# Antibody variants against a bacterial arginase/agmatinase/formimionoglutamate hydrolase

Target sequence: MDTVRLQGRLICRDSQEAAIVAAHLPQQIELTRAEPGCISFAVDATEDPLVWTVDEEFEDAASFRAHQERVRDSDWGRATERIERAYTIDGL

Starting Fv, numbered sequentially along each chain: VH: QVQLVQSGAEVKKPGASVKVSCKASGYTFTDYRMHWVRQAPGQGLEWMGYILPGNGFTNYHQNFKDRVTMTRDTSISTAYMELSRLRSDDTAVYYCARDLTSTGLDAGMGPWGQGTTVTVSS VL: DIVMSQSPSSLSASVGDRVTITCKSSQSLDLLGFRHIRLAWYQQKPGKSPKLLIYWVSNLASGVPDRFSGSGSGTDFTLTISSLQPEDFATYYCQQFVIGLTFGQGTKLEIK

Predicted structure:
Amino acid sequence: MDTVRLQGRLICRDSQEAAIVAAHLPQQIELTRAEPGCISFAVDATEDPLVWTVDEEFEDAASFRAHQERVRDSDWGRATERIERAYTIDGL
Amino acid sequence: QVQLVQSGAEVKKPGASVKVSCKASGYTFTDYRMHWVRQAPGQGLEWMGYILPGNGFTNYHQNFKDRVTMTRDTSISTAYMELSRLRSDDTAVYYCARDLTSTGLDAGMGPWGQGTTVTVSS
Amino acid sequence: DIVMSQSPSSLSASVGDRVTITCKSSQSLDLLGFRHIRLAWYQQKPGKSPKLLIYWVSNLASGVPDRFSGSGSGTDFTLTISSLQPEDFATYYCQQFVIGLTFGQGTKLEIK
């Protein structure tokens, strides 16, 4: 299987971090789903207001890397870099 | 001055459980992740997982997720690691170690506790 | 998990020597677009807890002598001791904080 799948959670320390996620998430979803090689991108709220689930799938390692490079310099990347991430990645 | 002081050595039989404590002082306990790392005799370091004491969130390494439980008591600034269904190859020194910073930017671990020797023998 | 492979497994050197220890990761450590490469180095002396030496590839931890330095990118990282001292006898570990928070298997440094 050539696809790359990232699964996990974003875990905020407090409501201030949660507000940052909520404010930036709509644009992050829109931009990511428009990227070449993005098969799916989902970040969903959970019963815990501090926790989101993350499920991303990309066609190959190159498209996944291009996505991560865009994220690094994006408003999302800057605003959420400090937020706890508990991820696994398959297909690399 | 930041200190992590662990509970004393334990001797256990296969199939038992062990619970190691790590009492923190000198900093805001709830702000820093606490990691647990073990080292079998003559071997390297093996990361087991961490807890974020402020909200109790845990992240366990896949090799331990079915047997490890990490908890904390914020009223006494103490983290705990419990490993169940012990086997002889769980014989190791178990360390607690704090994140270097209170951020999610993963700048390494320190300070470390003094280590707790757990011996599992039949 | 990202696997960290260290080399050499052990080495002997004399006081004053320049020593280099390498870590190679199974995947690039800039995989998740973080601004800092999340790679650390530790020193562990026999019977003691590990001690953080370097974080984010090249930043010296507080109290660490400047004869220690780190470098690298992508999958290849090095720890350098510019002028080896007798107290540098130890085992050295790298650790990545991207996926699985795994350590290298260690490099034992012996002083001749």

All structures and binding effects here are computed predictions, not experimental measurements.

## Heavy CDR-H2, heavy CDR-H3 and light CDR-L1

The first variant combined heavy Tyr50 to Glu, Asn55 to Phe and Ser102 to Arg, and it ranked far worse than its parent, the starting design. Heavy Tyr50 had hydrogen-bonded to target Glu84, Asn55 had grazed target Ile11 and Cys12, and the Ser102 backbone had bonded to target Arg13. The variant could not be placed reliably. Like charges introduced beside target Glu84 and Arg13 may have been responsible, but no mutation was tested alone.

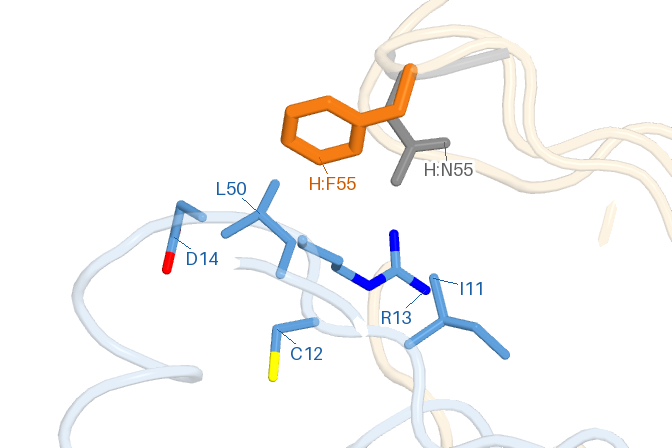
Heavy Asn55 to Phe, overlaid on the parent's pose near target Ile11 and Cys12, with the old side chain gray, the new one orange and target residues blue. Each close-up shows one of several predicted models, with close polar atoms joined by dashes; the description keeps to bonds found in a majority of the models.

Heavy Ser102 to Tyr, with light Leu32 to Ser and Gly33 to Asn, was computed to be strongly unfavorable. Light Leu32 had rested against target Ile89, and light Gly33 had skirted target Gln68 and Arg72. No dependable complex emerged, so lost hydrophobic contact and crowding by the larger side chains remained only possibilities.

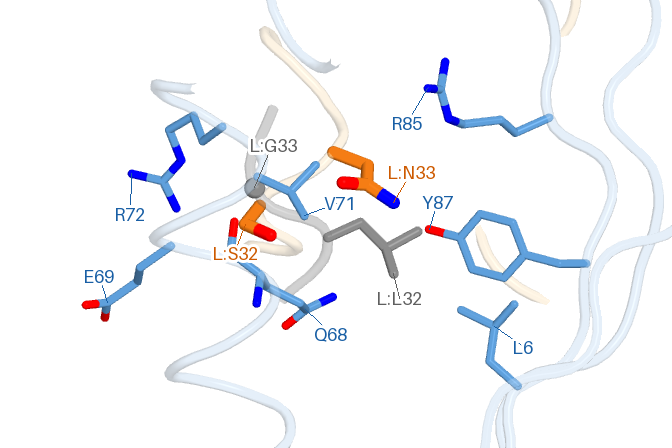
Light Leu32 to Ser and Gly33 to Asn, with target Gln68, Arg72 and Tyr87.

Light Gln27 to Leu ranked better and became the parent. Glutamine had lain against target Leu92 and hydrogen-bonded to its backbone. Leucine kept only the packing, and light Leu32 lost its contact with target Ile89. Pairing two nonpolar side chains apparently outweighed both losses.

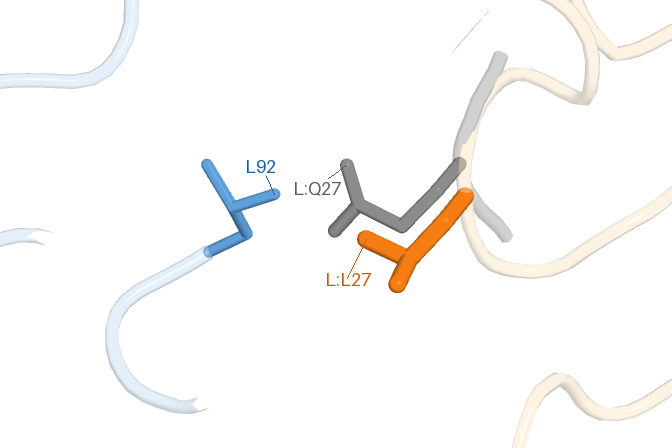
Light Gln27 to Leu beside target Leu92.

For heavy Leu52 to Ala, the predicted effect was strongly negative. Leucine had packed against target Arg13, and the alanine variant had no trustworthy binding pose. A methyl group was probably too short to fill that part of the interface.

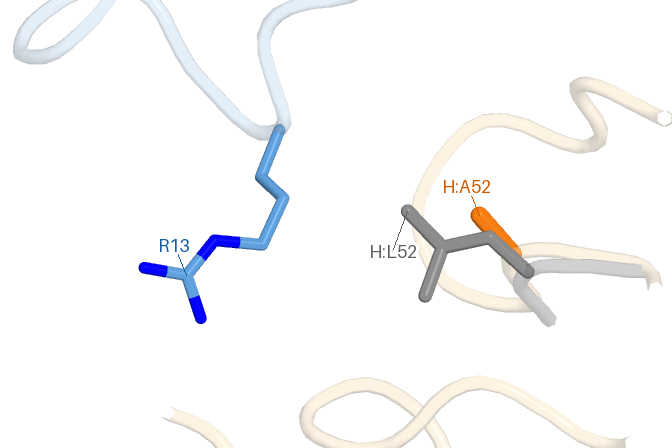
Heavy Leu52 to Ala beside target Arg13.

Heavy Thr103 to Tyr was predicted to be tolerated, ranking about level with the parent, and was not kept. Threonine had only brushed target Arg82. Tyrosine settled against target Arg13, but heavy Leu52 lost its own contact there, suggesting that one interaction had simply replaced another.

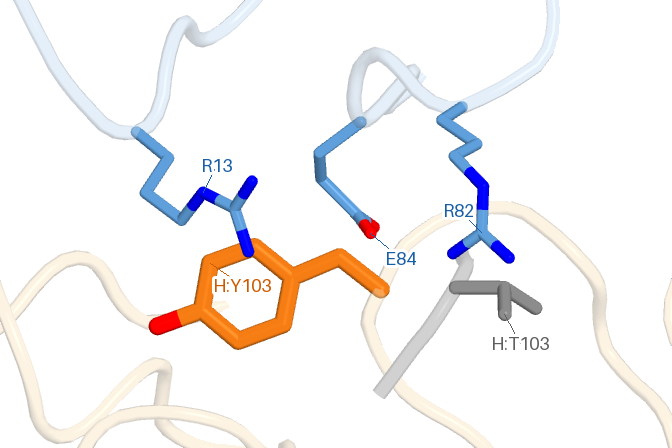
Heavy Thr103 to Tyr near target Arg13, Arg82 and Glu84, with the parent overlaid on the variant's pose.

## The light loops and neighboring heavy positions

Light Ile99 to Leu, in CDR-L3, was predicted to bind better and was carried forward. Isoleucine had packed against target Ile89, whereas leucine reached both Ile89 and Tyr87. The two side chains are the same size, so moving the branch point outward probably improved the fit to this strand.

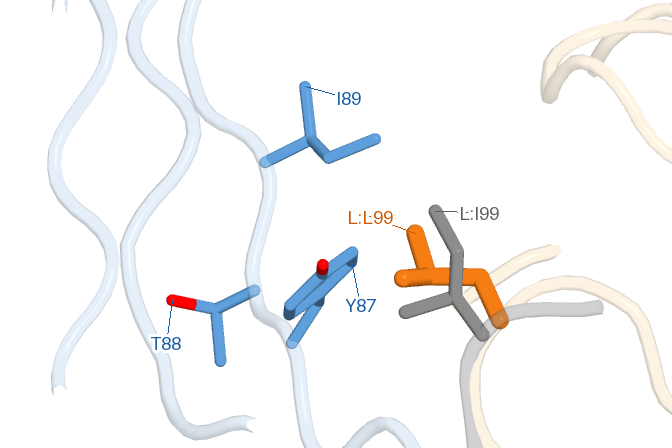
Light Ile99 to Leu, with target Tyr87, Thr88 and Ile89.

Light Leu32 to Gly ranked far worse. In this parent the leucine lay against target Phe64, a helix residue, and without it the model found no convincing complex. Glycine removes the hydrophobic side chain and may also have loosened CDR-L1.

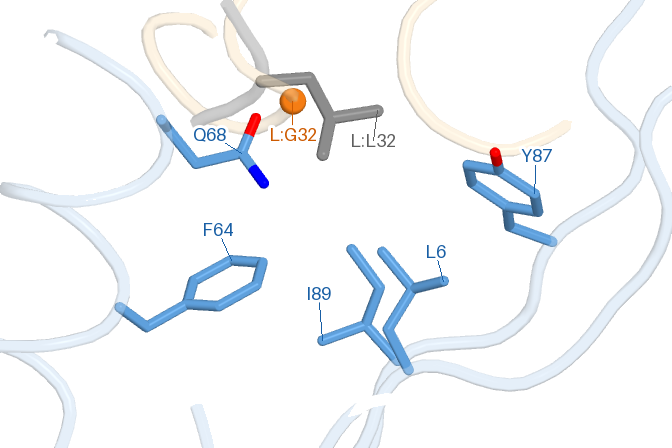
Light Leu32 to Gly, with target Phe64, Gln68 and Ile89.

Together, heavy Asn59 to Trp, light Gly33 to Ser and light Arg38 to Leu were predicted to be severely damaging. The light Gly33 backbone had hydrogen-bonded to target Gln68, while heavy Asn59 and light Arg38 had marginal contact with target Ala86 and Glu81, respectively. The new pose was uncertain. Added bulk, an altered loop backbone or the loss of a positive charge could each have contributed.

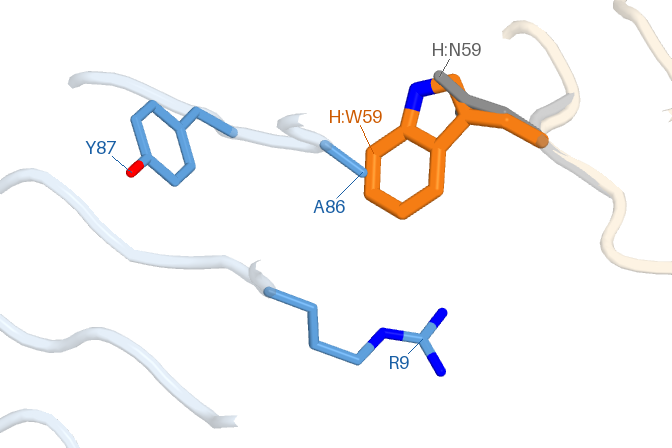
Heavy Asn59 to Trp, overlaid on the parent's pose near target Arg9, Ala86 and Tyr87.

A variant carrying heavy Arg33 to Ala, heavy Thr103 to Ile and light Phe34 to Trp was computed to be highly unfavorable. Heavy Arg33 had formed a salt bridge with target Glu84, heavy Thr103 had grazed target Arg82, and light Phe34 had leaned on target Arg85. Losing the salt bridge was a plausible cause, although three mutations and an unresolved pose allowed no firm attribution.

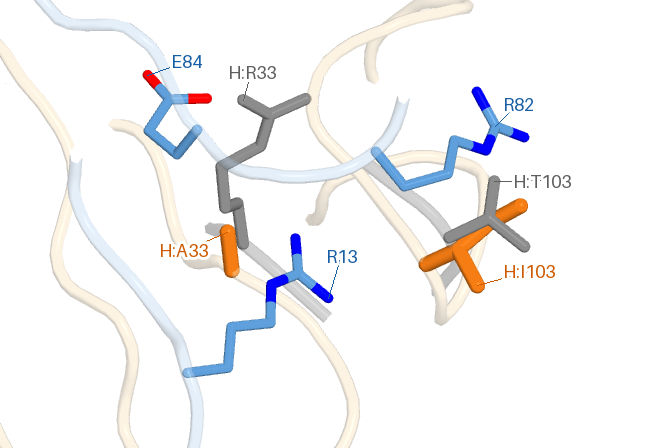
Heavy Thr103 to Ile and Arg33 to Ala, with target Arg13, Arg82 and Glu84.

Combining heavy Asn59 to Val, heavy Leu105 to Trp and light Leu32 to Tyr gave a variant that ranked far worse. Heavy Leu105 had fitted against target Glu81 and Arg82, and light Leu32 against target Phe64, while heavy Asn59 had scarcely reached target Ala86. The aromatic rings may have been too large for the leucine sites, but there was no reliable structure to confirm this.

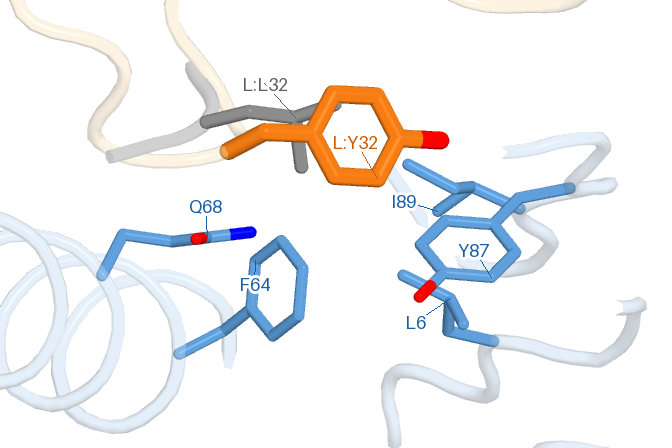
Light Leu32 to Tyr, with target Phe64, Gln68 and Tyr87.

Light Leu27 to Phe was predicted to bind worse, so leucine stayed. Both side chains packed against target Leu92, and the contacts did not explain the difference. Since leucine also outranked glutamine, the site seemed to favor a medium-sized aliphatic group.

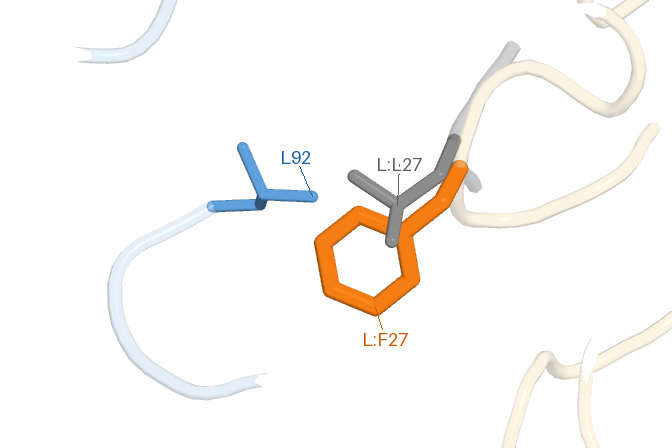
Light Leu27 to Phe beside target Leu92.

## The heavy loops around target Arg13 and Glu84

Heavy Arg33 to Lys, in CDR-H1, ranked far better and became the parent. Arginine had formed a salt bridge with target Glu84 but also sat near the positive charge of target Arg13. Lysine preserved the bridge and the packing without that close approach, and heavy Gly104 gained a backbone-to-backbone hydrogen bond with target Arg82. Reduced repulsion and the added bond probably both helped.

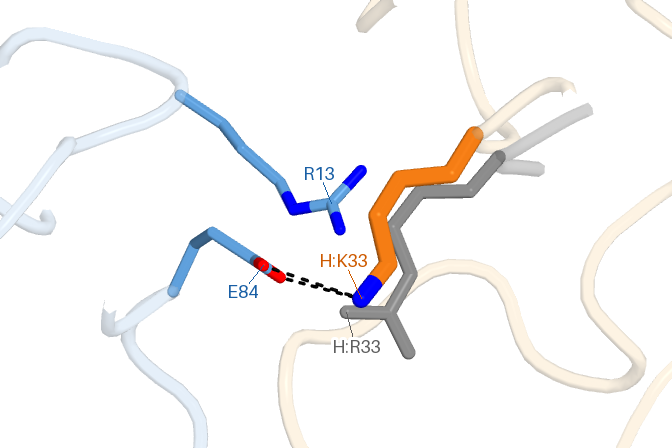
Heavy Arg33 to Lys, with target Arg13 and Glu84.

The joint predicted effect of heavy Asn55 to Ile, heavy Ser102 to Pro and light Phe97 to Ser was positive, and all three were retained. Heavy Ile55 kept the faint contacts with target Ile11 and Cys12 and added similar ones with target Arg13 and Leu50. Heavy Pro102 gave up serine's backbone hydrogen bond to target Arg13, and light position 97 had no stable target contact before or after. Proline may have stiffened CDR-H3, but the contacts offered no clear explanation and no single mutation could be credited.

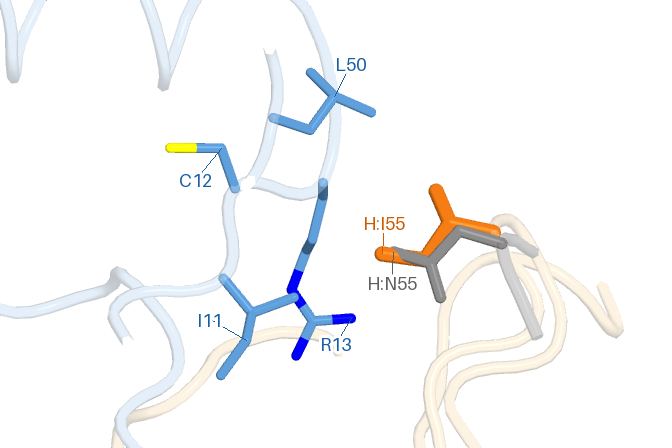
Heavy Asn55 to Ile, with target Ile11, Cys12, Arg13 and Leu50.

## Light CDR-L1 at target Phe64 and Gln68

Light Leu32 to Asn was computed to be unfavorable. Leucine now packed against both target Phe64 and Gln68, whereas asparagine only grazed Gln68. Light Leu31 also lost its packing with target Phe64 and Ile89, as did light Leu99 with target Tyr87. This suggested that light Leu32 helped seat the surrounding hydrophobic cluster.

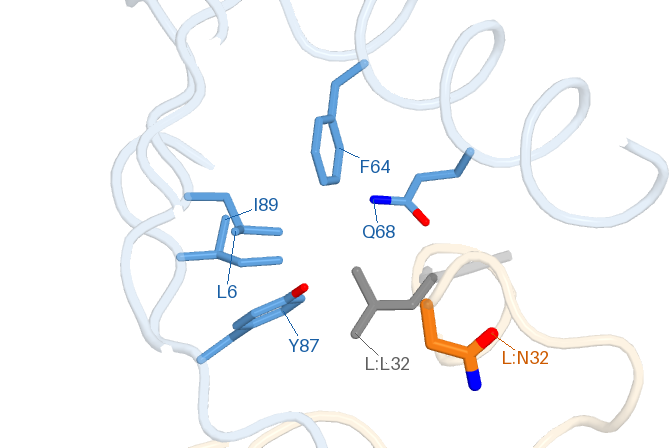
Light Leu32 to Asn, with target Phe64, Gln68, Tyr87 and Ile89.

Light Leu32 to His ranked worse, leaving the parent unchanged. Histidine missed target Phe64 and made only slight contact with target Gln68, and light Leu99 again came away from target Tyr87. A polar ring appeared to be a poor substitute for leucine on this largely nonpolar surface.

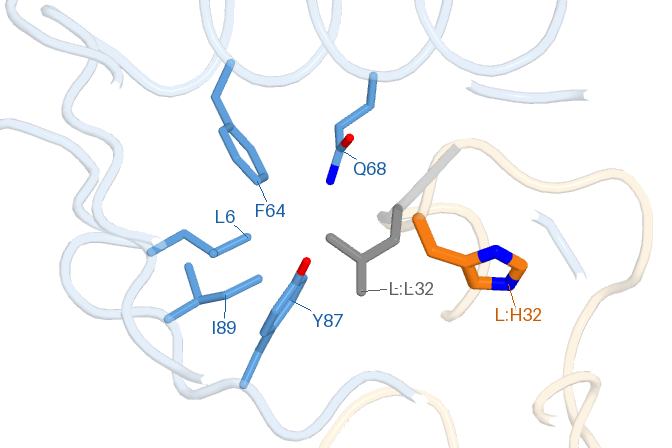
Light Leu32 to His, with target Phe64, Gln68, Tyr87 and Ile89.

## The whole interface

The best design carried heavy Arg33 to Lys, Asn55 to Ile and Ser102 to Pro, with light Gln27 to Leu, Phe97 to Ser and Ile99 to Leu. It ranked far better than the start, and its interface was predicted with confidence.

Final sequence: VH: QVQLVQSGAEVKKPGASVKVSCKASGYTFTDYKMHWVRQAPGQGLEWMGYILPGIGFTNYHQNFKDRVTMTRDTSISTAYMELSRLRSDDTAVYYCARDLTPTGLDAGMGPWGQGTTVTVSS VL: DIVMSQSPSSLSASVGDRVTITCKSSLSLDLLGFRHIRLAWYQQKPGKSPKLLIYWVSNLASGVPDRFSGSGSGTDFTLTISSLQPEDFATYYCQQSVLGLTFGQGTKLEIK

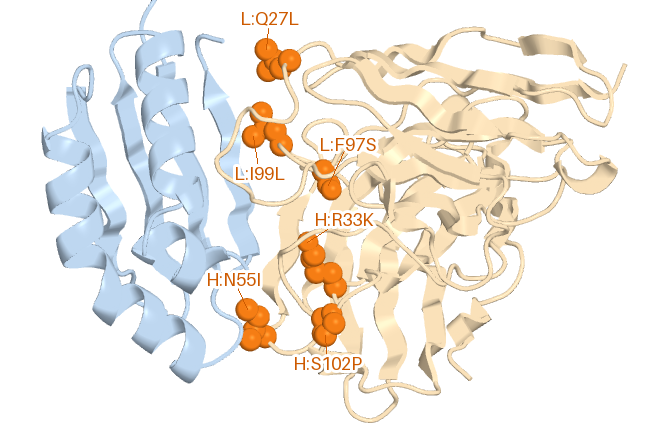
The final complex, with the target pale blue, the binder pale orange and side chains that differ from the start as orange spheres.

On the heavy chain, the predictions favored lysine at position 33, which paired with target Glu84 while staying clear of target Arg13. Heavy Tyr50 and Leu52 also met Glu84 in the final model, and position 52 needed more bulk than alanine offered. Heavy Thr103, Gly104 and Leu105 engaged target Arg82, while light Arg35 formed a salt bridge with target Glu81 that was never tested by mutation.

On the light chain, the predictions favored leucines: position 27 against target Leu92, position 32 against target Phe64 and Gln68, and position 99 against target Tyr87 and Ile89. The unvaried light Leu31 completed that cluster. They disfavored glycine or polar residues at light 32 and phenylalanine at light 27. Combined variants also suggested, less certainly, avoiding an acid beside target Glu84, an uncharged heavy 33, and bulky aromatics at heavy 105 or light 32.